# Swapping side chains on a minibinder for an FkbM methyltransferase

The target is an FkbM family methyltransferase from Hafniaceae.

Target sequence: MRSVSTIHVWDLDPIIQPQGYVSFPLANREIIFELNNAHERMYAAKCLLKVRHPQSDVDSLLFERFIQPEDHILDAGANIGYTALTFLALGAKKVVALEPVPYLFDRLSTLAGNDLITVEKAVSAEEGQAEIMLSQSHNQGSSIKPELVEIFPEVYGTEIKKMQINTTTIDRLVEEHGRFDVWKLDIEGAEIDALRGAISTLKLCPPRIIFAELYADALVGFYQLVSATHPYVYRALIDIQSYQLHLCDPTLQNVDGFYQTSPMYVFSQQEIAF

Starting binder: MSFKFYLPDNPDKYIEIPAGDEDEDPDETLEGIKEFLEEEDLSEKDREFVKKLGRALVERYKNEGIELNIEEEDF

Backbone model:
Amino acid sequence: MRSVSTIHVWDLDPIIQPQGYVSFPLANREIIFELNNAHERMYAAKCLLKVRHPQSDVDSLLFERFIQPEDHILDAGANIGYTALTFLALGAKKVVALEPVPYLFDRLSTLAGNDLITVEKAVSAEEGQAEIMLSQSHNQGSSIKPELVEIFPEVYGTEIKKMQINTTTIDRLVEEHGRFDVWKLDIEGAEIDALRGAISTLKLCPPRIIFAELYADALVGFYQLVSATHPYVYRALIDIQSYQLHLCDPTLQNVDGFYQTSPMYVFSQQEIAF
Amino acid sequence: MSFKFYLPDNPDKYIEIPAGDEDEDPDETLEGIKEFLEEEDLSEKDREFVKKLGRALVERYKNEGIELNIEEEDF
């Protein structure tokens, strides 16, 4: 009777137990979700149960609309590679996916192939090293087999870790891999630094479109750095009534009638027809 | 193509659930889960894990407007 439109994946969370793992076929690979990780459990549930998950559906709808066959895509902050495989499933020719955290990268790297290049570095303003903070939340010390711990290291502990990671720049990546048609930047507040490392690329061979997850205090600074090449900016939202993607004024403060999702922005070289 | 849900207490074992195949038959998928529950020597934890998957799929299919021969109570 009522369709999938009335159910959020979070309402179904108690149905899928928060333990174990599941492999799922995507883009001619097998991606593995850890069910003890709430985010991965939600992706598994969304895929299995075909329920609405506005938080990730914003991204899916956005990519379905704007990814073109044969696109070369930069995926900065690739995590375990779900988004990278989604790009390939949509017809991207090549994805360069970056994840600086070793245990996430170890999982990401299992997906590598001719069409998916994996890089154990963070995109930043300069090549070198940086220190990041990791949360070891979830599962509160419960034991599983050691082999699974090595596959899912972030399941254990509540302690914050500091670790060194390697950095690179978009300019360097373009030297190594060529121009990208699409940039996806989801790097936990380092998006402006990513642009500072992309000055030559923005001037000489800018992407067609940039997707960036930006919280409110970063939008203006980000726009100031890209506006010469990407003057058209939109906030991506899902309308509650229709469940359709809307590209809205980036300064929109009242989002009544839209799902509350992480703020995803689209920066385009060309004006986008609504 | 299919999901492979690895069992919590016996992670070398898994149950396969079809992954949106056009030829997928919801009643056949649910019956396969029931057969898995009947035929496999499962720990209590593994059994509850599989039962929850069955109930979740029943709810999914009902939300899609599909009439089913198998109910949540059958899991």

Every structure and change in binding described here is a computed prediction, not a measurement.

## The binder's second helix and first strand

Glu64, on the binder's second helix, only grazes the target's Lys50. Would p.Glu64Ala likely compromise the binder's hold? Yes, the predicted hold is far weaker than that of the starting design, our initial reference, and the candidate has no reliable placement on the target. So light a contact hardly explains this, though the negative charge may matter near Lys50.

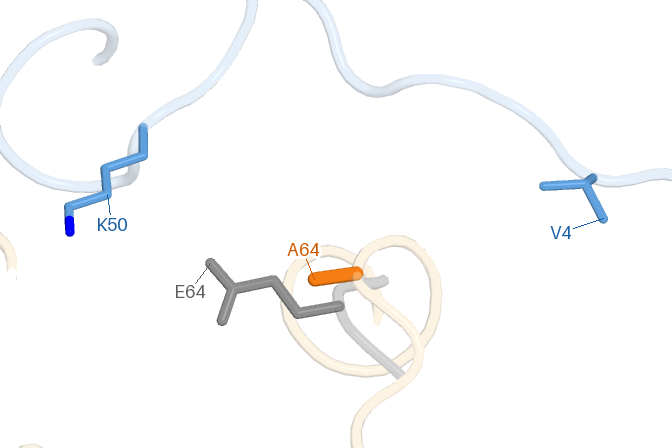
The p.Glu64Ala swap near target Val4 and Lys50, with the old side chain gray, the new one orange and target residues blue. Each close-up shows one of several predicted models, with close polar atoms joined by dashes; the discussion ignores those that don't recur across predictions.

Phe3, on the binder's first strand, nestles against target Val22, Phe24, Cys47 and Leu48. True or false: p.Phe3His would boost predicted affinity? False; it drops sharply, and no convincing complex emerges. Histidine's smaller, polar ring is probably a poor match for this greasy patch.

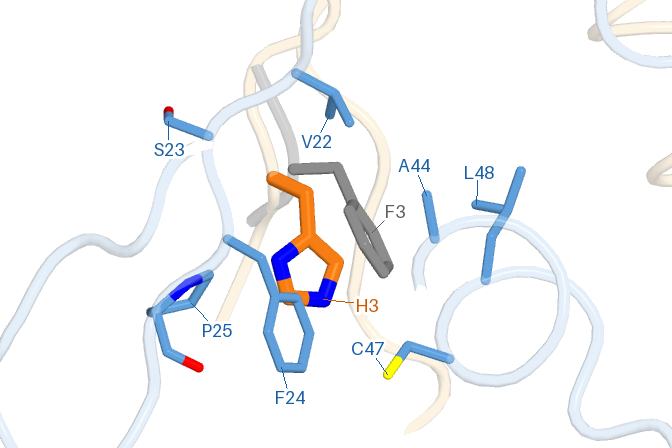
The p.Phe3His variant laid onto the earlier design's pose, near target Val22, Phe24, Cys47 and Leu48.

Lys45, on the binder's second helix, rests against Gln19 in a target loop. How does p.Lys45Asn compare in predicted affinity? It outperforms the reference and takes its place. Asn45 hydrogen bonds to Gln19, an amide pairing that plausibly accounts for the gain, even as binder Phe3 loses touch with target Leu48 and binder Ala19 with target Phe24.

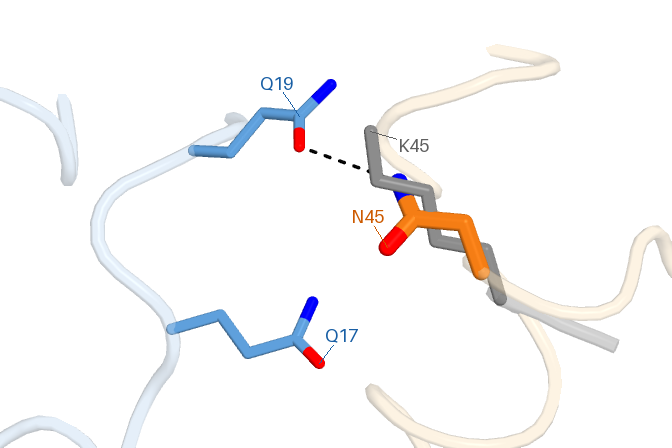
The p.Lys45Asn swap beside target Gln17 and Gln19.

In the new reference, Lys52 on the same helix hydrogen bonds to the backbone of target Asp13 and leans on Pro14 and Gln17. Does p.Lys52Glu confer improved recognition? No, predicted recognition worsens, so lysine stays. Glutamate touches and hydrogen bonds to Gln17 but gives up Asp13 and Pro14. Its shorter reach, or a negative charge near Asp13, may be the cost.

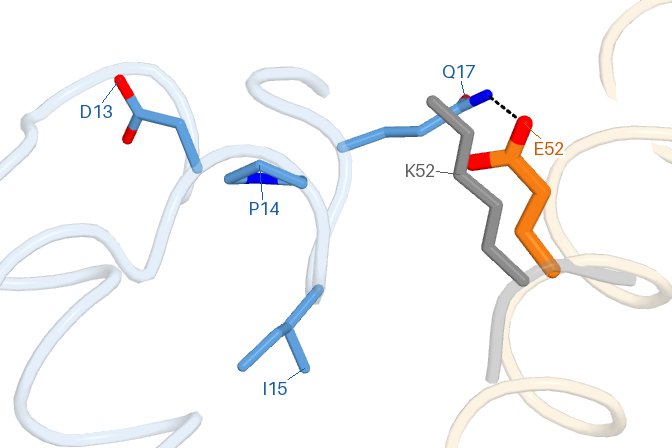
The p.Lys52Glu swap with target Asp13, Pro14 and Gln17.

Binder Tyr6, on the first strand, lies against target Tyr21, and their backbones share a hydrogen bond. Is p.Tyr6Val expected to keep, gain or lose binding? It is likely to lose binding and is set aside. Valine retains both interactions, and binder Phe3 regains target Leu48, so the contacts alone don't explain the loss. Perhaps a small branched side chain covers Tyr21 less well than a ring.

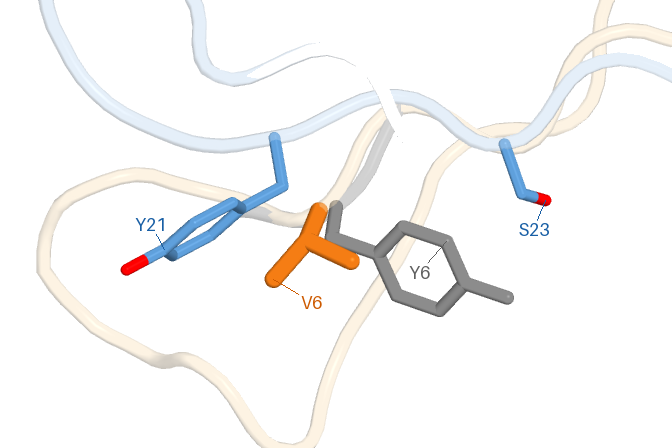
The p.Tyr6Val swap beside target Tyr21 and Ser23.

Leu57, on the binder's second helix, meets Leu48 on a target helix. Would p.Leu57Trp likely compromise the hold? Yes, severely: the prediction no longer settles on a dependable binding position. Tryptophan is hydrophobic too, but probably too bulky for this leucine-to-leucine fit.

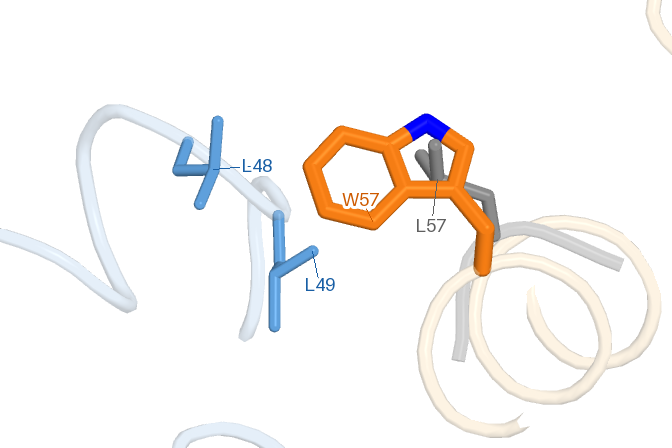
The p.Leu57Trp swap near target Leu48 and Leu49.

## Along the target's strand and neighboring loops

Back to binder Tyr6, the partner of target Tyr21. True or false: p.Tyr6Phe would boost predicted affinity? False; it stays about level, and the reference keeps tyrosine. Phenylalanine preserves the backbone hydrogen bond and the contact with Tyr21. Taken with the valine candidate, this suggests that the ring matters and the hydroxyl is dispensable.

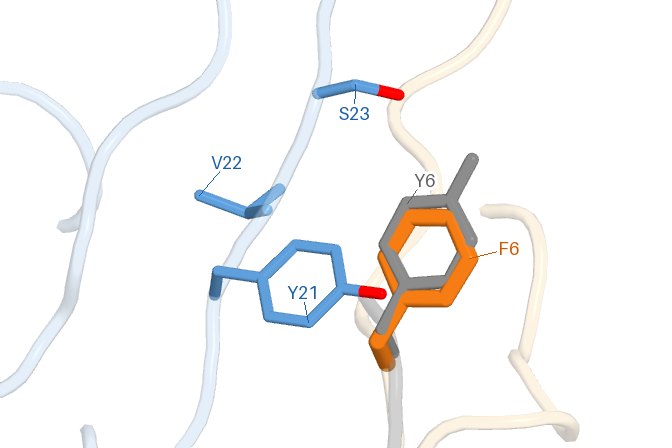
The p.Tyr6Phe swap alongside target Tyr21, Val22 and Ser23.

Binder Lys52 reaches the target's Asp13 backbone, Pro14 and Gln17. How does p.Lys52Arg compare in predicted affinity? It matches the reference closely and is not adopted. Arginine still lies against Pro14 and Gln17, while binder Phe3 picks up target Leu48. The Asp13 hydrogen bond goes without evident cost, so length or positive charge seems to be what separates lysine and arginine from glutamate.

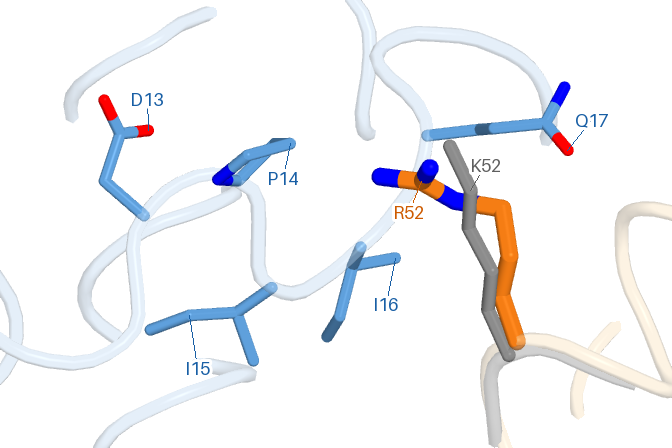
The p.Lys52Arg swap with target Asp13, Pro14 and Gln17.

## The hydrophobic patch around target Phe24

In the reference, binder Phe3 touches target Val22, Phe24 and Cys47. Does p.Phe3Tyr confer improved recognition? No; predicted recognition is essentially unaffected, and phenylalanine stays. Tyrosine keeps Phe24 and Cys47 but lets go of Val22. Its large ring apparently supplies enough nonpolar surface for the hydroxyl to be tolerated.

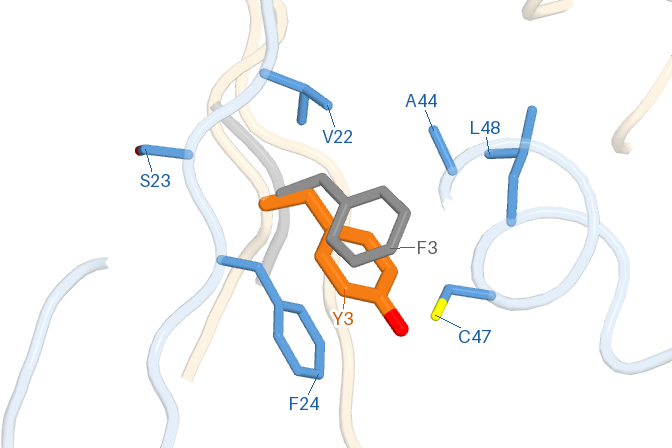
The p.Phe3Tyr swap among target Val22, Phe24, Cys47 and Leu48.

Now that the binder carries Asn45, is p.Phe3His, replacing that same ring against target Val22, Phe24 and Cys47, expected to keep, gain or lose binding? It is likely to lose a great deal, again without a trustworthy docked arrangement. The same result in both backgrounds suggests that being aromatic is not enough here.

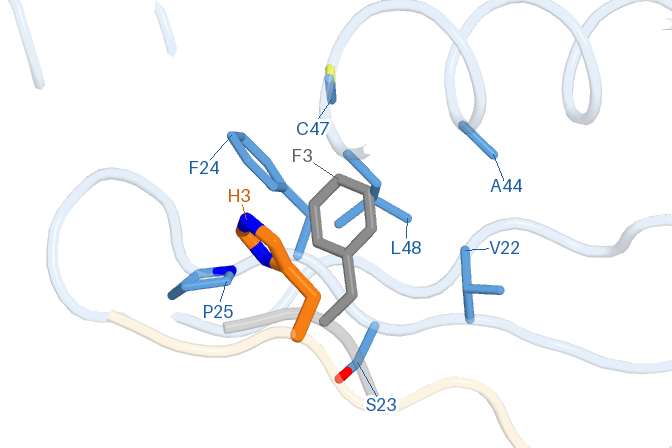
The p.Phe3His swap near target Val22, Phe24, Ala44 and Cys47.

Next door, binder Ser2 just brushes target Ser23, Phe24 and Pro25. Would p.Ser2Thr likely compromise the hold? Unlikely; the hold probably stays the same, and the reference stands. Threonine skims Ser23 and Pro25, and binder Phe3 regains target Leu48. The added methyl group seems to find little to do at this peripheral spot.

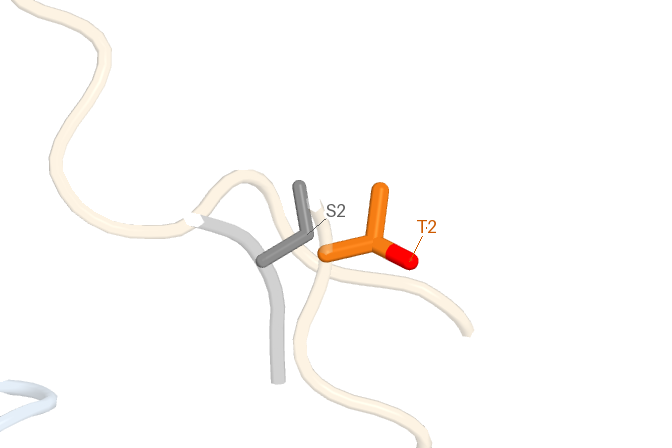
The p.Ser2Thr swap, with no target residue close enough to be drawn.

Consider again binder Phe3, against target Val22, Phe24 and Cys47. True or false: p.Phe3Glu would boost predicted affinity? False; it falls steeply, and the binder cannot be placed with any certainty. Burying a carboxylate among nonpolar side chains means shedding water with little in return, a likely reason for the drop.

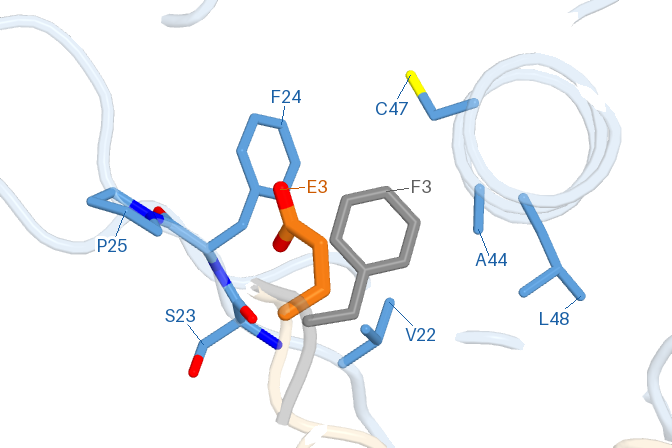
The p.Phe3Glu variant laid onto the earlier design's pose, near target Val22, Phe24 and Cys47.

## Around the target's Cys47 to Lys50

Ala19, in a binder loop, makes no consistent contact with the target in the reference. How does p.Ala19Gly compare in predicted affinity? The two come out about even, and alanine stays. Glycine makes no lasting contact either, and binder Phe5 loses target Leu48. The alanine methyl appears to contribute little in this background.

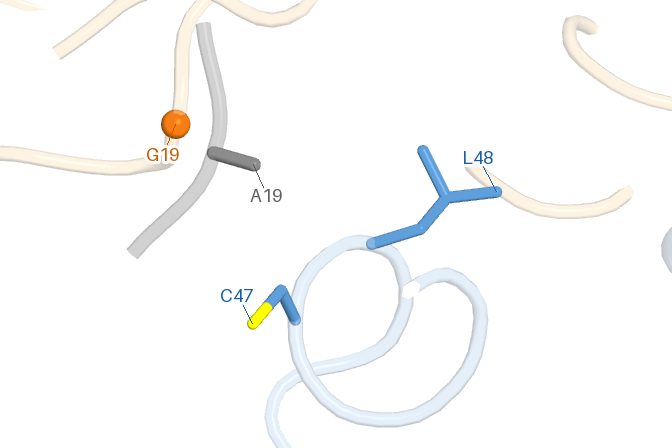
The p.Ala19Gly swap near target Cys47 and Leu48.

Binder Glu64 sits at the fringe of target Arg2 and Lys50. Does p.Glu64Tyr confer improved recognition? No, predicted recognition is far worse, with no credible bound arrangement. The faint contacts again offer little explanation. Since small alanine and large tyrosine both fare badly, the missing negative charge near these basic residues is a more plausible cause than size.

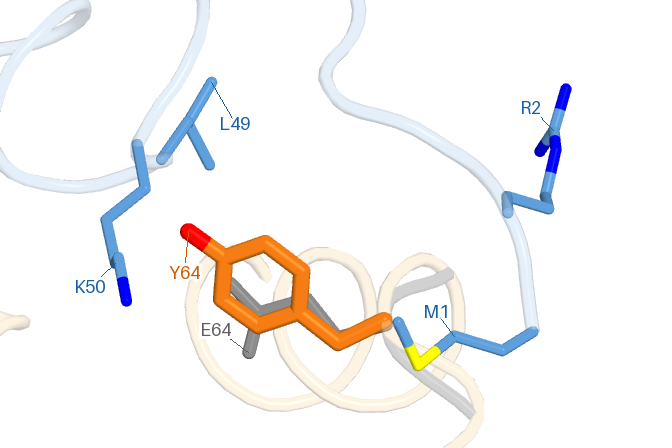
The p.Glu64Tyr variant laid onto the earlier design's pose, near target Arg2, Leu49 and Lys50.

Gly20, in the binder's loop, comes just within reach of target Lys50. Is p.Gly20Asp expected to keep, gain or lose binding? It is likely to keep it, and the reference is unchanged. Aspartate forms no persistent contact, though binder Phe3 recovers target Leu48. An acid merely placed in the neighborhood of Lys50 seems to add little.

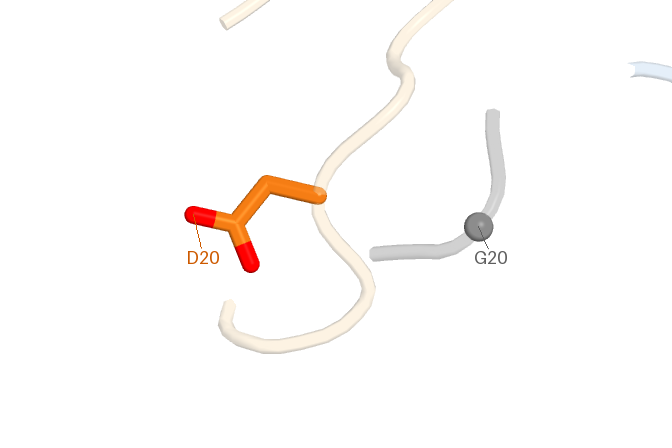
The p.Gly20Asp swap, with the old binder laid onto the new pose and no target residue close enough to be drawn.

Target Cys47, with Val22 and Phe24, cradles binder Phe3. Would p.Phe3Met likely compromise the hold? Unlikely; the hold is predicted to tighten, and this candidate becomes the reference. Methionine keeps those partners and adds target Ala44, while binder Ala19 now touches target Pro25. A flexible nonpolar chain can probably follow the patch's contours better than a rigid ring.

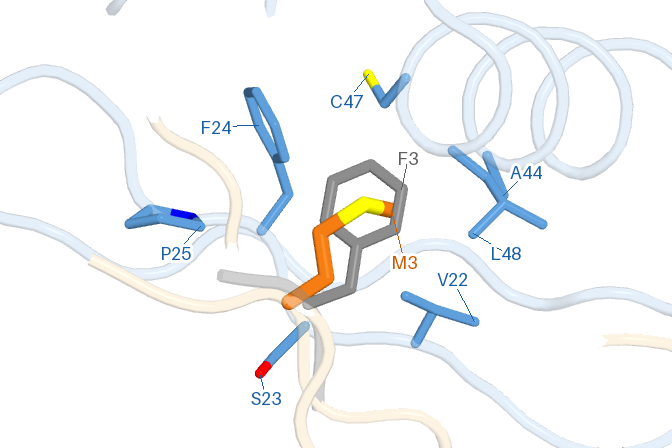
The p.Phe3Met swap among target Val22, Phe24, Ala44 and Cys47.

## What the target wants from a binder

The best design carries p.Lys45Asn and p.Phe3Met. Its predicted binding is far better than the starting design's, and its interface is modelled with confidence.

Final binder: MSMKFYLPDNPDKYIEIPAGDEDEDPDETLEGIKEFLEEEDLSENDREFVKKLGRALVERYKNEGIELNIEEEDF

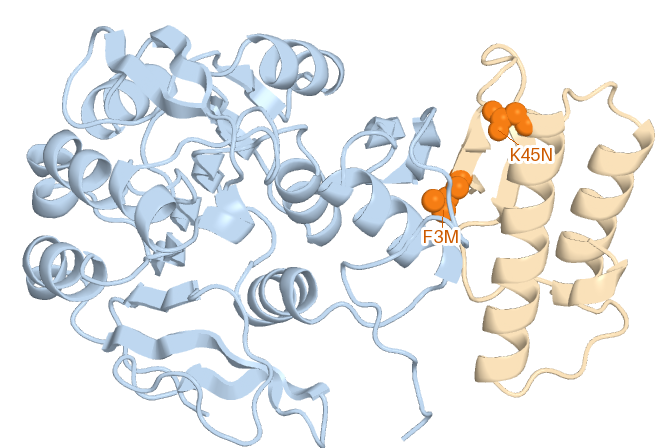
The whole final complex, with the target pale blue, the binder pale orange and the side chains that differ from the start as orange spheres.

The predictions favor a hydrophobic center. Binder position 3 does best with methionine against target Val22, Phe24, Ala44 and Cys47, and also accepts phenylalanine or tyrosine. Binder Phe5, Ile17 and Leu57 gather around target Leu48, whose backbone takes a hydrogen bond from binder Arg60. Beside them, binder Lys4 and Tyr6 pair through their backbones with target Ser23 and Tyr21, and position 6 prefers an aromatic ring.

Along the target's loops, binder Phe49 meets Gln17 and Leu35, and a long, positive side chain is favored at position 52. Asparagine is preferred to lysine at binder position 45, although its hydrogen bond to target Gln19 is not a feature of the final model. Glutamate is favored at position 64, now against target Arg2. The final model also has salt bridges from binder Asp21 and Glu24 to target Lys50, and from binder Lys4 to target Glu30, none tested by a swap.

Binder positions 2, 19 and 20 tolerate the modest changes tried. The predictions argue against histidine or glutamate at 3, valine at 6, glutamate at 52, tryptophan at 57, and alanine or tyrosine at 64.